# Nanobody variants against a Henunavirus DUF4365 domain-containing protein

Target, possibly one domain of the protein: MSQVSTETPEQILGREPAALERQALGDNFIPFHRIGDYVEGNHETGNGEIDAIVLFKIPNQGYVWACRFKGGTDYYPQDYLKKVAKPV

Starting nanobody, numbered sequentially: EVQLVESGGGVVQPGGSLRLSCVASRIISRSHAMAWYRQTPGNQRDWLATILSPGFTYYADSVKGRFTVSRDNAKNTVYLQMNSLRPEDTALYYCRDEVLDYWGQGTLVTVSS

The predicted pose of the binder on its target:
Amino acid sequence: MSQVSTETPEQILGREPAALERQALGDNFIPFHRIGDYVEGNHETGNGEIDAIVLFKIPNQGYVWACRFKGGTDYYPQDYLKKVAKPV
Amino acid sequence: EVQLVESGGGVVQPGGSLRLSCVASRIISRSHAMAWYRQTPGNQRDWLATILSPGFTYYADSVKGRFTVSRDNAKNTVYLQMNSLRPEDTALYYCRDEVLDYWGQGTLVTVSS
Repeated sequence: MSQVSTETPEQILGREPAALERQALGDNFIPFHRIGDYVEGNHETGNGEIDAIVLFKIPNQGYVWACRFKGGTDYYPQDYLKKVAKPV
Repeated sequence: EVQLVESGGGVVQPGGSLRLSCVASRIISRSHAMAWYRQTPGNQRDWLATILSPGFTYYADSVKGRFTVSRDNAKNTVYLQMNSLRPEDTALYYCRDEVLDYWGQGTLVTVSS
């Protein structure tokens, strides 16, 4: 866990990264979560499996990795999501 | 493609309030990050606020506590509520789709006594 793996940007995002995403990953700004992680949101969002991860630029405040739940359309900033065990 | 049309600008006294609207030609829920900017002549556009599709918001320090961004997905509209307006808030206000890089034409806000 302490050693950064040899994951490619495509392996991390499960798709070809946009130019800004490739730059961020190359600068070692790596999302906490991975495609397929089961995560807990807040009281309103519930739990689910991540099926997409994208980068948003927030001017003057930096970048935010955000995740979409499988079956959903909205992207939630990764800091609102906590990795949890999948239900049995 | 998305077309963005701002409205709600006008002339207001210092301390007053205005609500700006930005109507999109497509369902705004596909526009995952929408933002407001403003510009005075001869200057770069200044970022003010960003709202993500589920409703998370971010603000520039200069407007935090006075401006509130919100969205109504049913109306394909993003709003900027501006309170406690100051003369330095006088500018042309733009909305922007940050993902698709589309800009509106702007709506003018003038704050003067």

None of these binders was made or tested; all structures and outcomes were computed.

## Ser53→Ala

Binder Ser53, in CDR2, hydrogen-bonded to target Asp74. With alanine, predicted binding was far tighter, and this variant became the baseline.

Ala53 rested against target Asp74 and Tyr76. The pose shifted: binder His32 lost its contacts, while binder Leu52 gained a backbone-to-backbone hydrogen bond with target Tyr75. Removing the hydroxyl may have let the loop seat better.

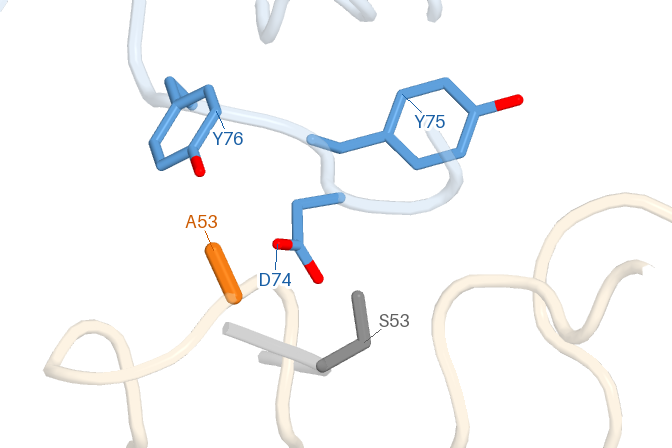
Ser53→Ala beside target Asp74, Tyr75 and Tyr76, with the old side chain gray, the new one orange and target residues blue. These views use one predicted model apiece and draw its polar contacts as dashes; the text goes by what most predictions agree on, which may be fewer bonds.

## Ser31→Asn + Pro54→Glu + Phe56→Tyr + Tyr59→Ser

Binder Ser31 grazed target Thr73, Pro54 met target Asp74, Phe56 lay against target Tyr76, Pro77 and Tyr80, and Tyr59 made a backbone hydrogen bond to target Asn60. The variant was predicted to be a far poorer binder and could not be placed reliably. Glutamate near target Asp74 may have introduced repulsion, although no change was isolated.

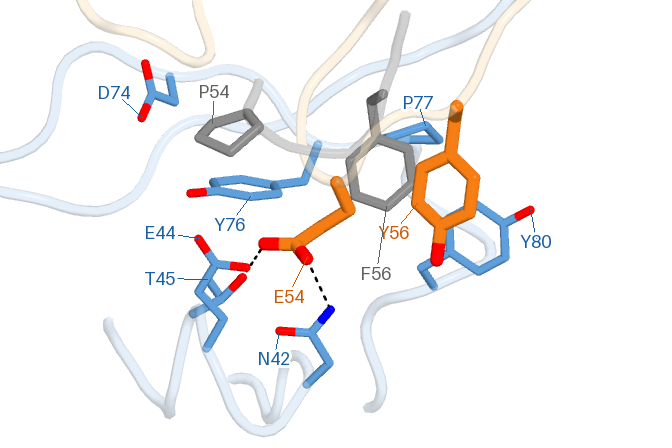
Phe56→Tyr and Pro54→Glu near target Asp74, Tyr76, Pro77 and Tyr80.

## Tyr58→Leu

Binder Tyr58, in CDR2, contacted target Ile58 and Gln61. Leucine was predicted to strongly disfavor complex formation. No dependable pose emerged, suggesting that hydrophobicity alone could not replace the ring's reach and flat surface.

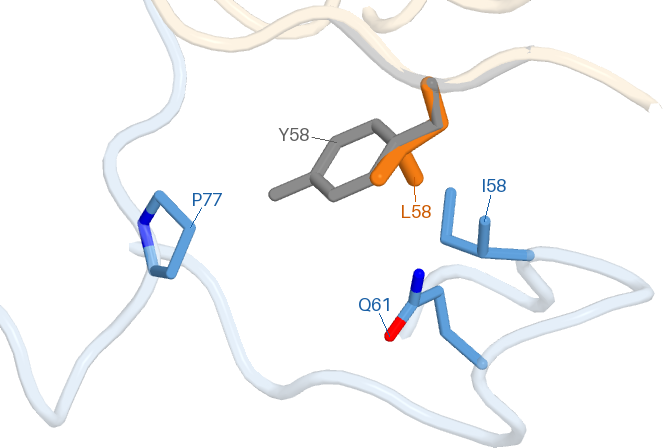
Tyr58→Leu, overlaid on the earlier pose, with target Ile58, Gln61 and Pro77.

## His32→Ile

Binder His32, in CDR1, had no consistent target contact. With isoleucine, modelled binding was far looser and the pose uncertain. The contacts did not explain this loss.

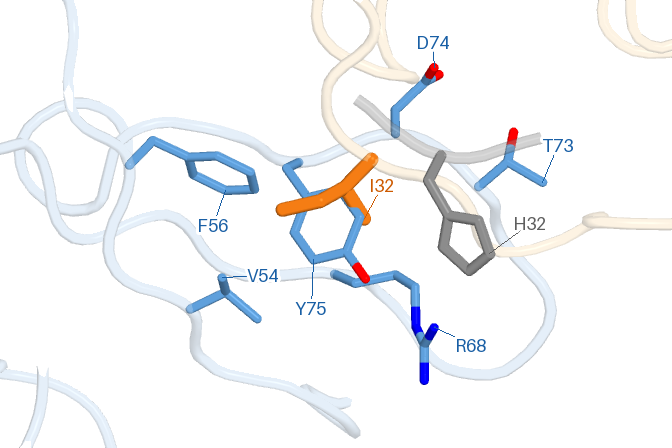
His32→Ile, overlaid on the earlier pose, with target Arg68, Thr73 and Tyr75.

## Gly55→Lys + Glu98→Lys

Binder Gly55, in CDR2, lacked a lasting contact, while Glu98, in CDR3, touched target Phe56. The pair gave a better predicted binder and entered the baseline.

Lys55 formed a salt bridge with target Glu44, Lys98 still touched target Phe56, and binder Arg30 gained a salt bridge with target Asp51. Added positive charge plausibly suited these acidic residues, though neither lysine was tried alone.

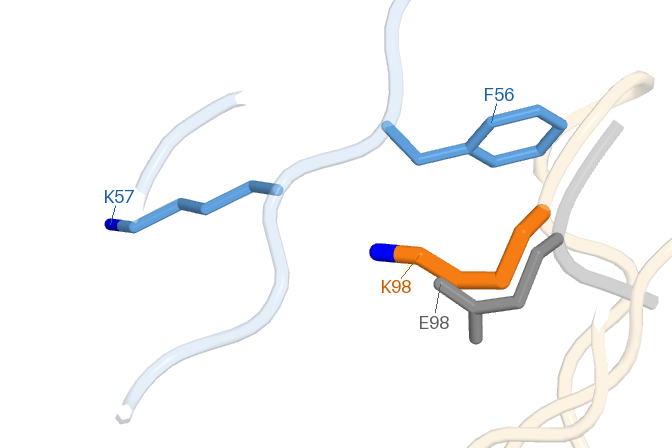
Glu98→Lys beside target Phe56 and Lys57.

## Ala53→Ser + Val99→Pro

Binder Ala53 touched target Asp74 and Tyr76, and Val99, in CDR3, touched target Phe56 and Tyr75. Together the changes were expected to strongly disfavor complex formation.

Ser53 kept the same neighbors, but Pro99 traded both aromatic partners for target Val54. The lost packing and the reversal of the earlier alanine gain probably both contributed.

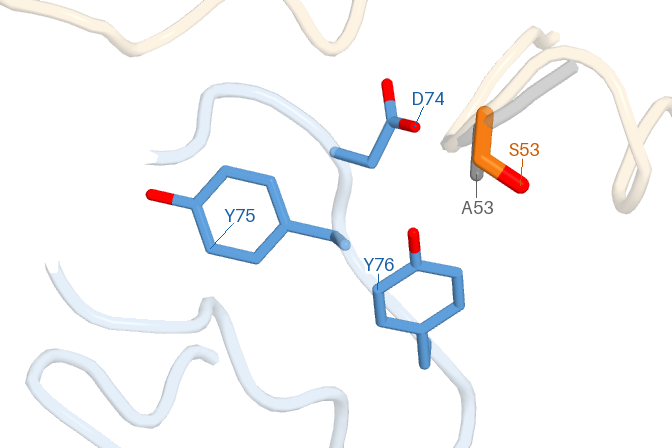
Ala53→Ser beside target Asp74, Tyr75 and Tyr76.

## Ala33→Val

Binder Ala33, in CDR1, sat against target Phe56 and Tyr75. Valine loosened predicted binding. It retained both partners, but binder Thr50 lost target Ile58 and binder Leu52 gained target Pro77. The extra bulk may have nudged the neighboring packing out of place.

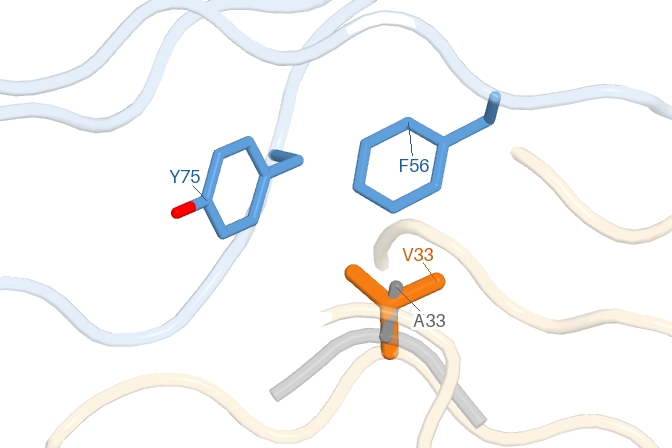
Ala33→Val beside target Phe56 and Tyr75.

## Arg30→Glu + Ser31→His + Thr50→Tyr + Leu52→Val

Binder Arg30 paired with target Asp51 and hydrogen-bonded to the target backbone at Phe69 and Gly72. Ser31 brushed target Tyr75, Thr50 met target Ile58, and Leu52 lay against target Phe56 and Tyr75. The computed result was a far poorer binder with no settled pose. Charge reversal at 30, crowding at 50 or shortening at 52 could each have been responsible.

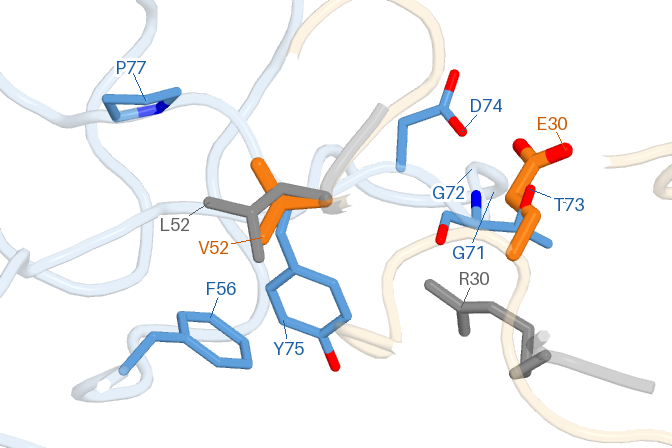
Arg30→Glu and Leu52→Val, overlaid on the earlier pose, with target Phe56, Gly72 and Tyr75.

## His32→Leu + Ala33→Val + Leu52→Ile + Tyr58→Ile

Binder His32 skimmed target Thr73 and Tyr75, Ala33 and Leu52 shared target Phe56 and Tyr75, and Tyr58 met target Ile58 and Gln61. The combination strongly disfavored the modelled complex, leaving no reliable pose. This was consistent with the earlier single changes at binder positions 32, 33 and 58.

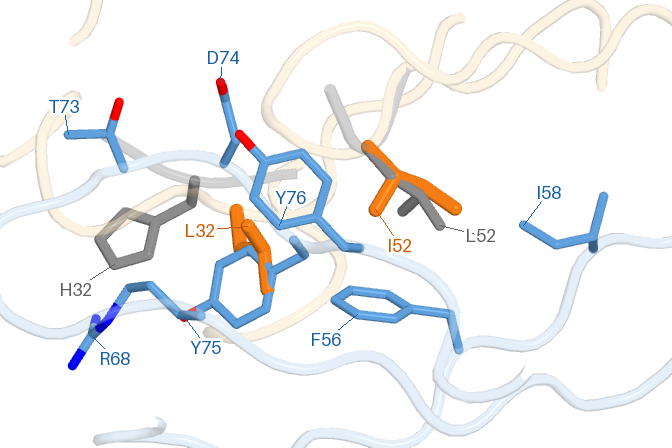
Leu52→Ile and His32→Leu, overlaid on the earlier pose, with target Phe56, Thr73 and Tyr75.

## Ser31→Thr + Phe56→Tyr

Binder Ser31 grazed target Tyr75, and binder Phe56 contacted target Tyr76, Pro77 and Tyr80. Predicted binding was looser than the baseline's.

Thr31 held no regular contact, while Tyr56 kept the ring's partners and added a hydrogen bond to target Asn42. That bond may not have repaid the cost of stripping water from the hydroxyl, or the threonine may have been at fault.

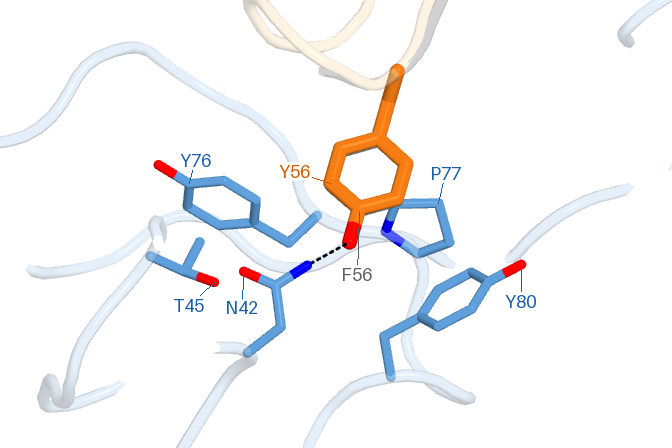
Phe56→Tyr with target Asn42, Tyr76, Pro77 and Tyr80.

## Ser31→Ile + Leu52→Lys + Phe56→Met + Tyr59→Trp

Binder Ser31 and Leu52 adjoined target Tyr75, binder Phe56 met the patch around target Pro77, and Tyr59 bonded through the backbone to target Asn60. This was predicted to be a far poorer binder, with no clear placement. Putting lysine's charge against aromatic rings was one plausible cost among the four changes.

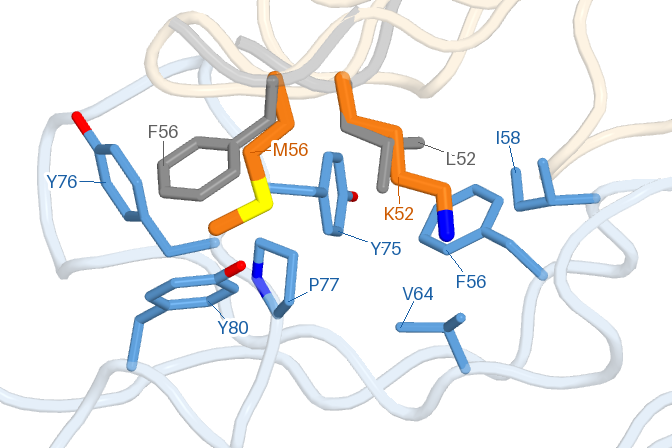
Leu52→Lys and Phe56→Met, overlaid on the earlier pose, with target Phe56, Tyr75, Pro77 and Tyr80.

## Leu52→Ala

Binder Leu52 pressed against target Phe56 and Tyr75 and shared a backbone hydrogen bond with the latter. Alanine was computed to strongly disfavor complex formation, and no trustworthy pose remained. Since alanine can make the same backbone bond, the loss pointed to leucine's hydrophobic packing.

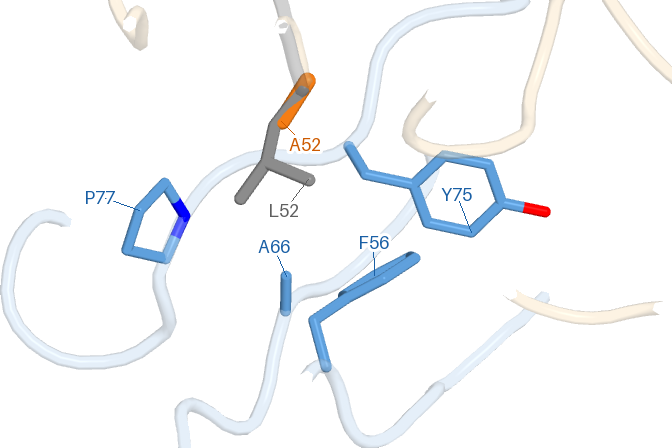
Leu52→Ala, overlaid on the earlier pose, with target Phe56, Ala66, Tyr75 and Pro77.

## Ser31→Thr + His32→Phe + Pro54→Lys + Lys55→Arg

Binder Ser31, His32 and Pro54 lightly touched the target's Thr73–Tyr75 stretch, and Lys55 paired with target Glu44. Expected binding was far looser, with no convincing pose. Losing proline's rigidity may have unsettled CDR2, but the contacts singled out no cause.

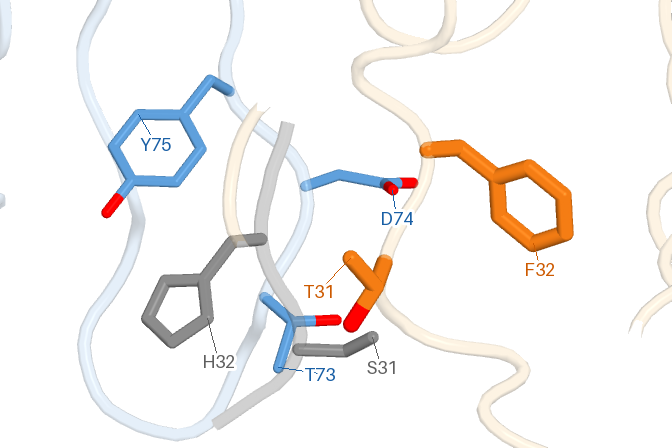
Ser31→Thr and His32→Phe near target Thr73, Asp74 and Tyr75.

## Ala33→Leu + Lys55→Tyr + Phe56→Leu + Tyr59→Glu

Binder Ala33 faced target Phe56 and Tyr75, while binder Lys55, Phe56 and Tyr59 engaged the target's Glu44, Pro77 patch and Asn60, respectively. The variant was modelled as a far poorer binder whose position was unresolved. Crowding at 33 and the loss of a salt bridge and an aromatic contact were all plausible causes.

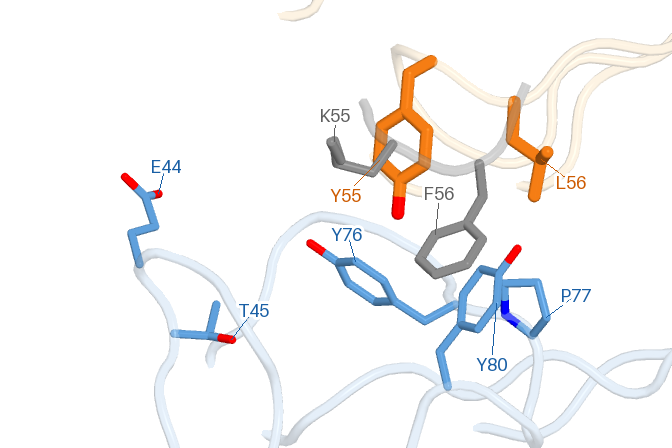
Phe56→Leu and Lys55→Tyr near target Glu44, Tyr76, Pro77 and Tyr80.

## Leu52→Gly

Binder Leu52 spanned target Phe56 and Tyr75. Glycine was predicted to strongly disfavor complex formation and gave no reliable placement. As with alanine, missing hydrophobic bulk was the likely reason, perhaps compounded by a more flexible backbone.

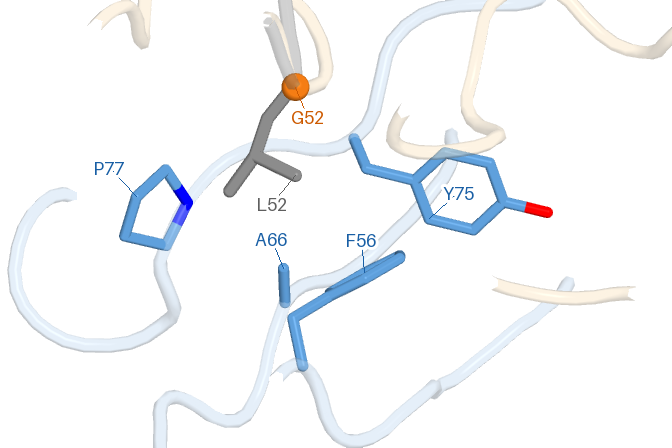
Leu52→Gly, overlaid on the earlier pose, with target Phe56, Ala66, Tyr75 and Pro77.

## Arg30→Thr + Leu52→Trp + Lys55→Tyr + Phe56→Tyr

Binder Arg30 and Lys55 formed salt bridges with target Asp51 and Glu44, while binder Leu52 and Phe56 covered target aromatic rings. Computed binding was far looser, and the pose was undetermined. Both positive charges were gone, and tryptophan may have been too large for leucine's space.

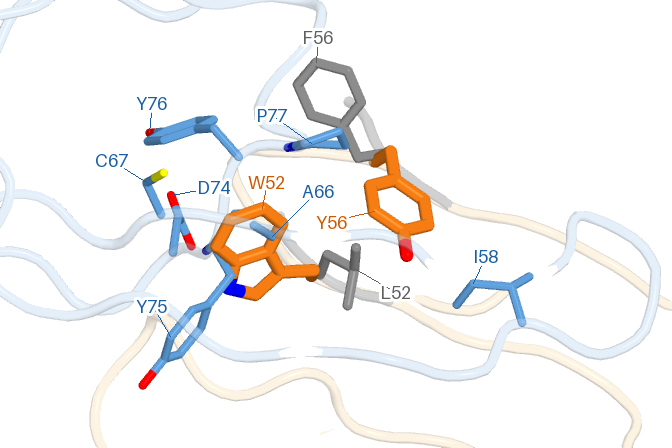
Leu52→Trp and Phe56→Tyr, overlaid on the earlier pose, with target Ile58, Tyr75, Tyr76 and Pro77.

## Ile28→Thr + Arg30→Lys + Ser31→Met + His32→Tyr

In the binder's CDR1, Ile28 had no persistent contact, and Ser31 and His32 made only glancing ones. Arg30 paired with target Asp51 but also lay near the like-charged target Arg68. The variant was predicted to be a better binder and became the baseline.

Tyr32 lay against target Arg68, Thr73 and Tyr75. Lys30 met target Thr73, giving up arginine's salt bridge and hydrogen bonds; Met31 brushed the same residue, and Thr28 remained unengaged. Broader ring packing and less repulsion may have outweighed the lost bonds, but the contributions were not separated.

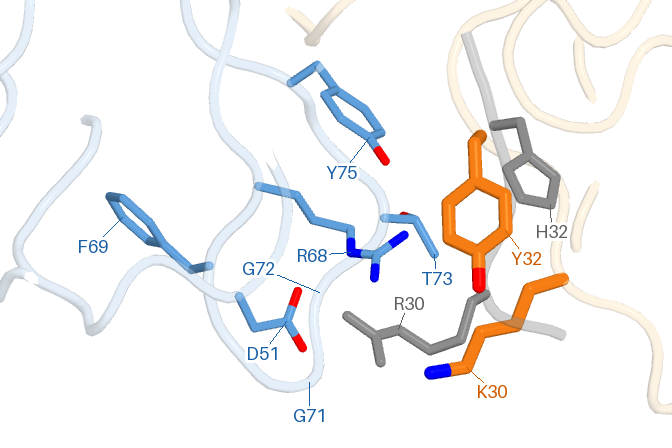
Arg30→Lys and His32→Tyr with target Asp51, Arg68, Thr73 and Tyr75.

## The final design and what the predictions favored

The best design carried Ile28→Thr + Arg30→Lys + Ser31→Met + His32→Tyr + Ser53→Ala + Gly55→Lys + Glu98→Lys. It was predicted to bind far better than the start, with a confidently modelled interface.

Final sequence: EVQLVESGGGVVQPGGSLRLSCVASRITSKMYAMAWYRQTPGNQRDWLATILAPKFTYYADSVKGRFTVSRDNAKNTVYLQMNSLRPEDTALYYCRDKVLDYWGQGTLVTVSS

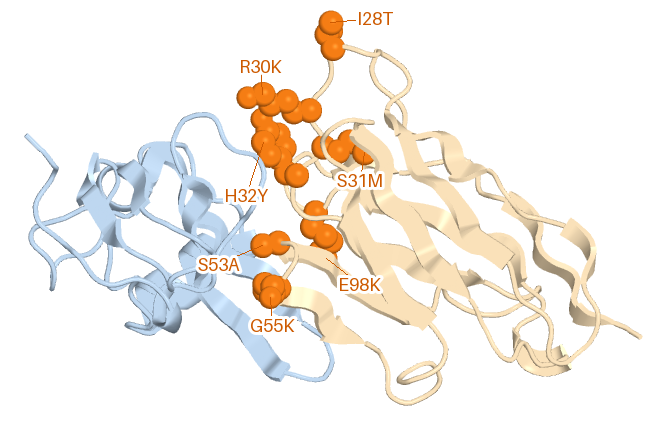
The final complex, with the target pale blue, the binder pale orange and side chains differing from the start as orange spheres.

The predictions favored a closely fitted hydrophobic surface over target Phe56, Ile58 and Tyr75–Tyr80. Single changes gave the clearest evidence, supporting leucine at binder position 52, small alanines at 33 and 53, and tyrosine at 58. Combined changes suggested keeping binder Phe56 and Val99, placing lysine at 55 opposite target Glu44 along with lysine at 98, and using tyrosine at 32 within the revised CDR1.

They argued against truncating binder Leu52, enlarging Ala33, restoring the hydroxyl at 53, or putting branched aliphatic side chains at 32 or 58. Fit appeared to matter more than any individual side-chain hydrogen bond.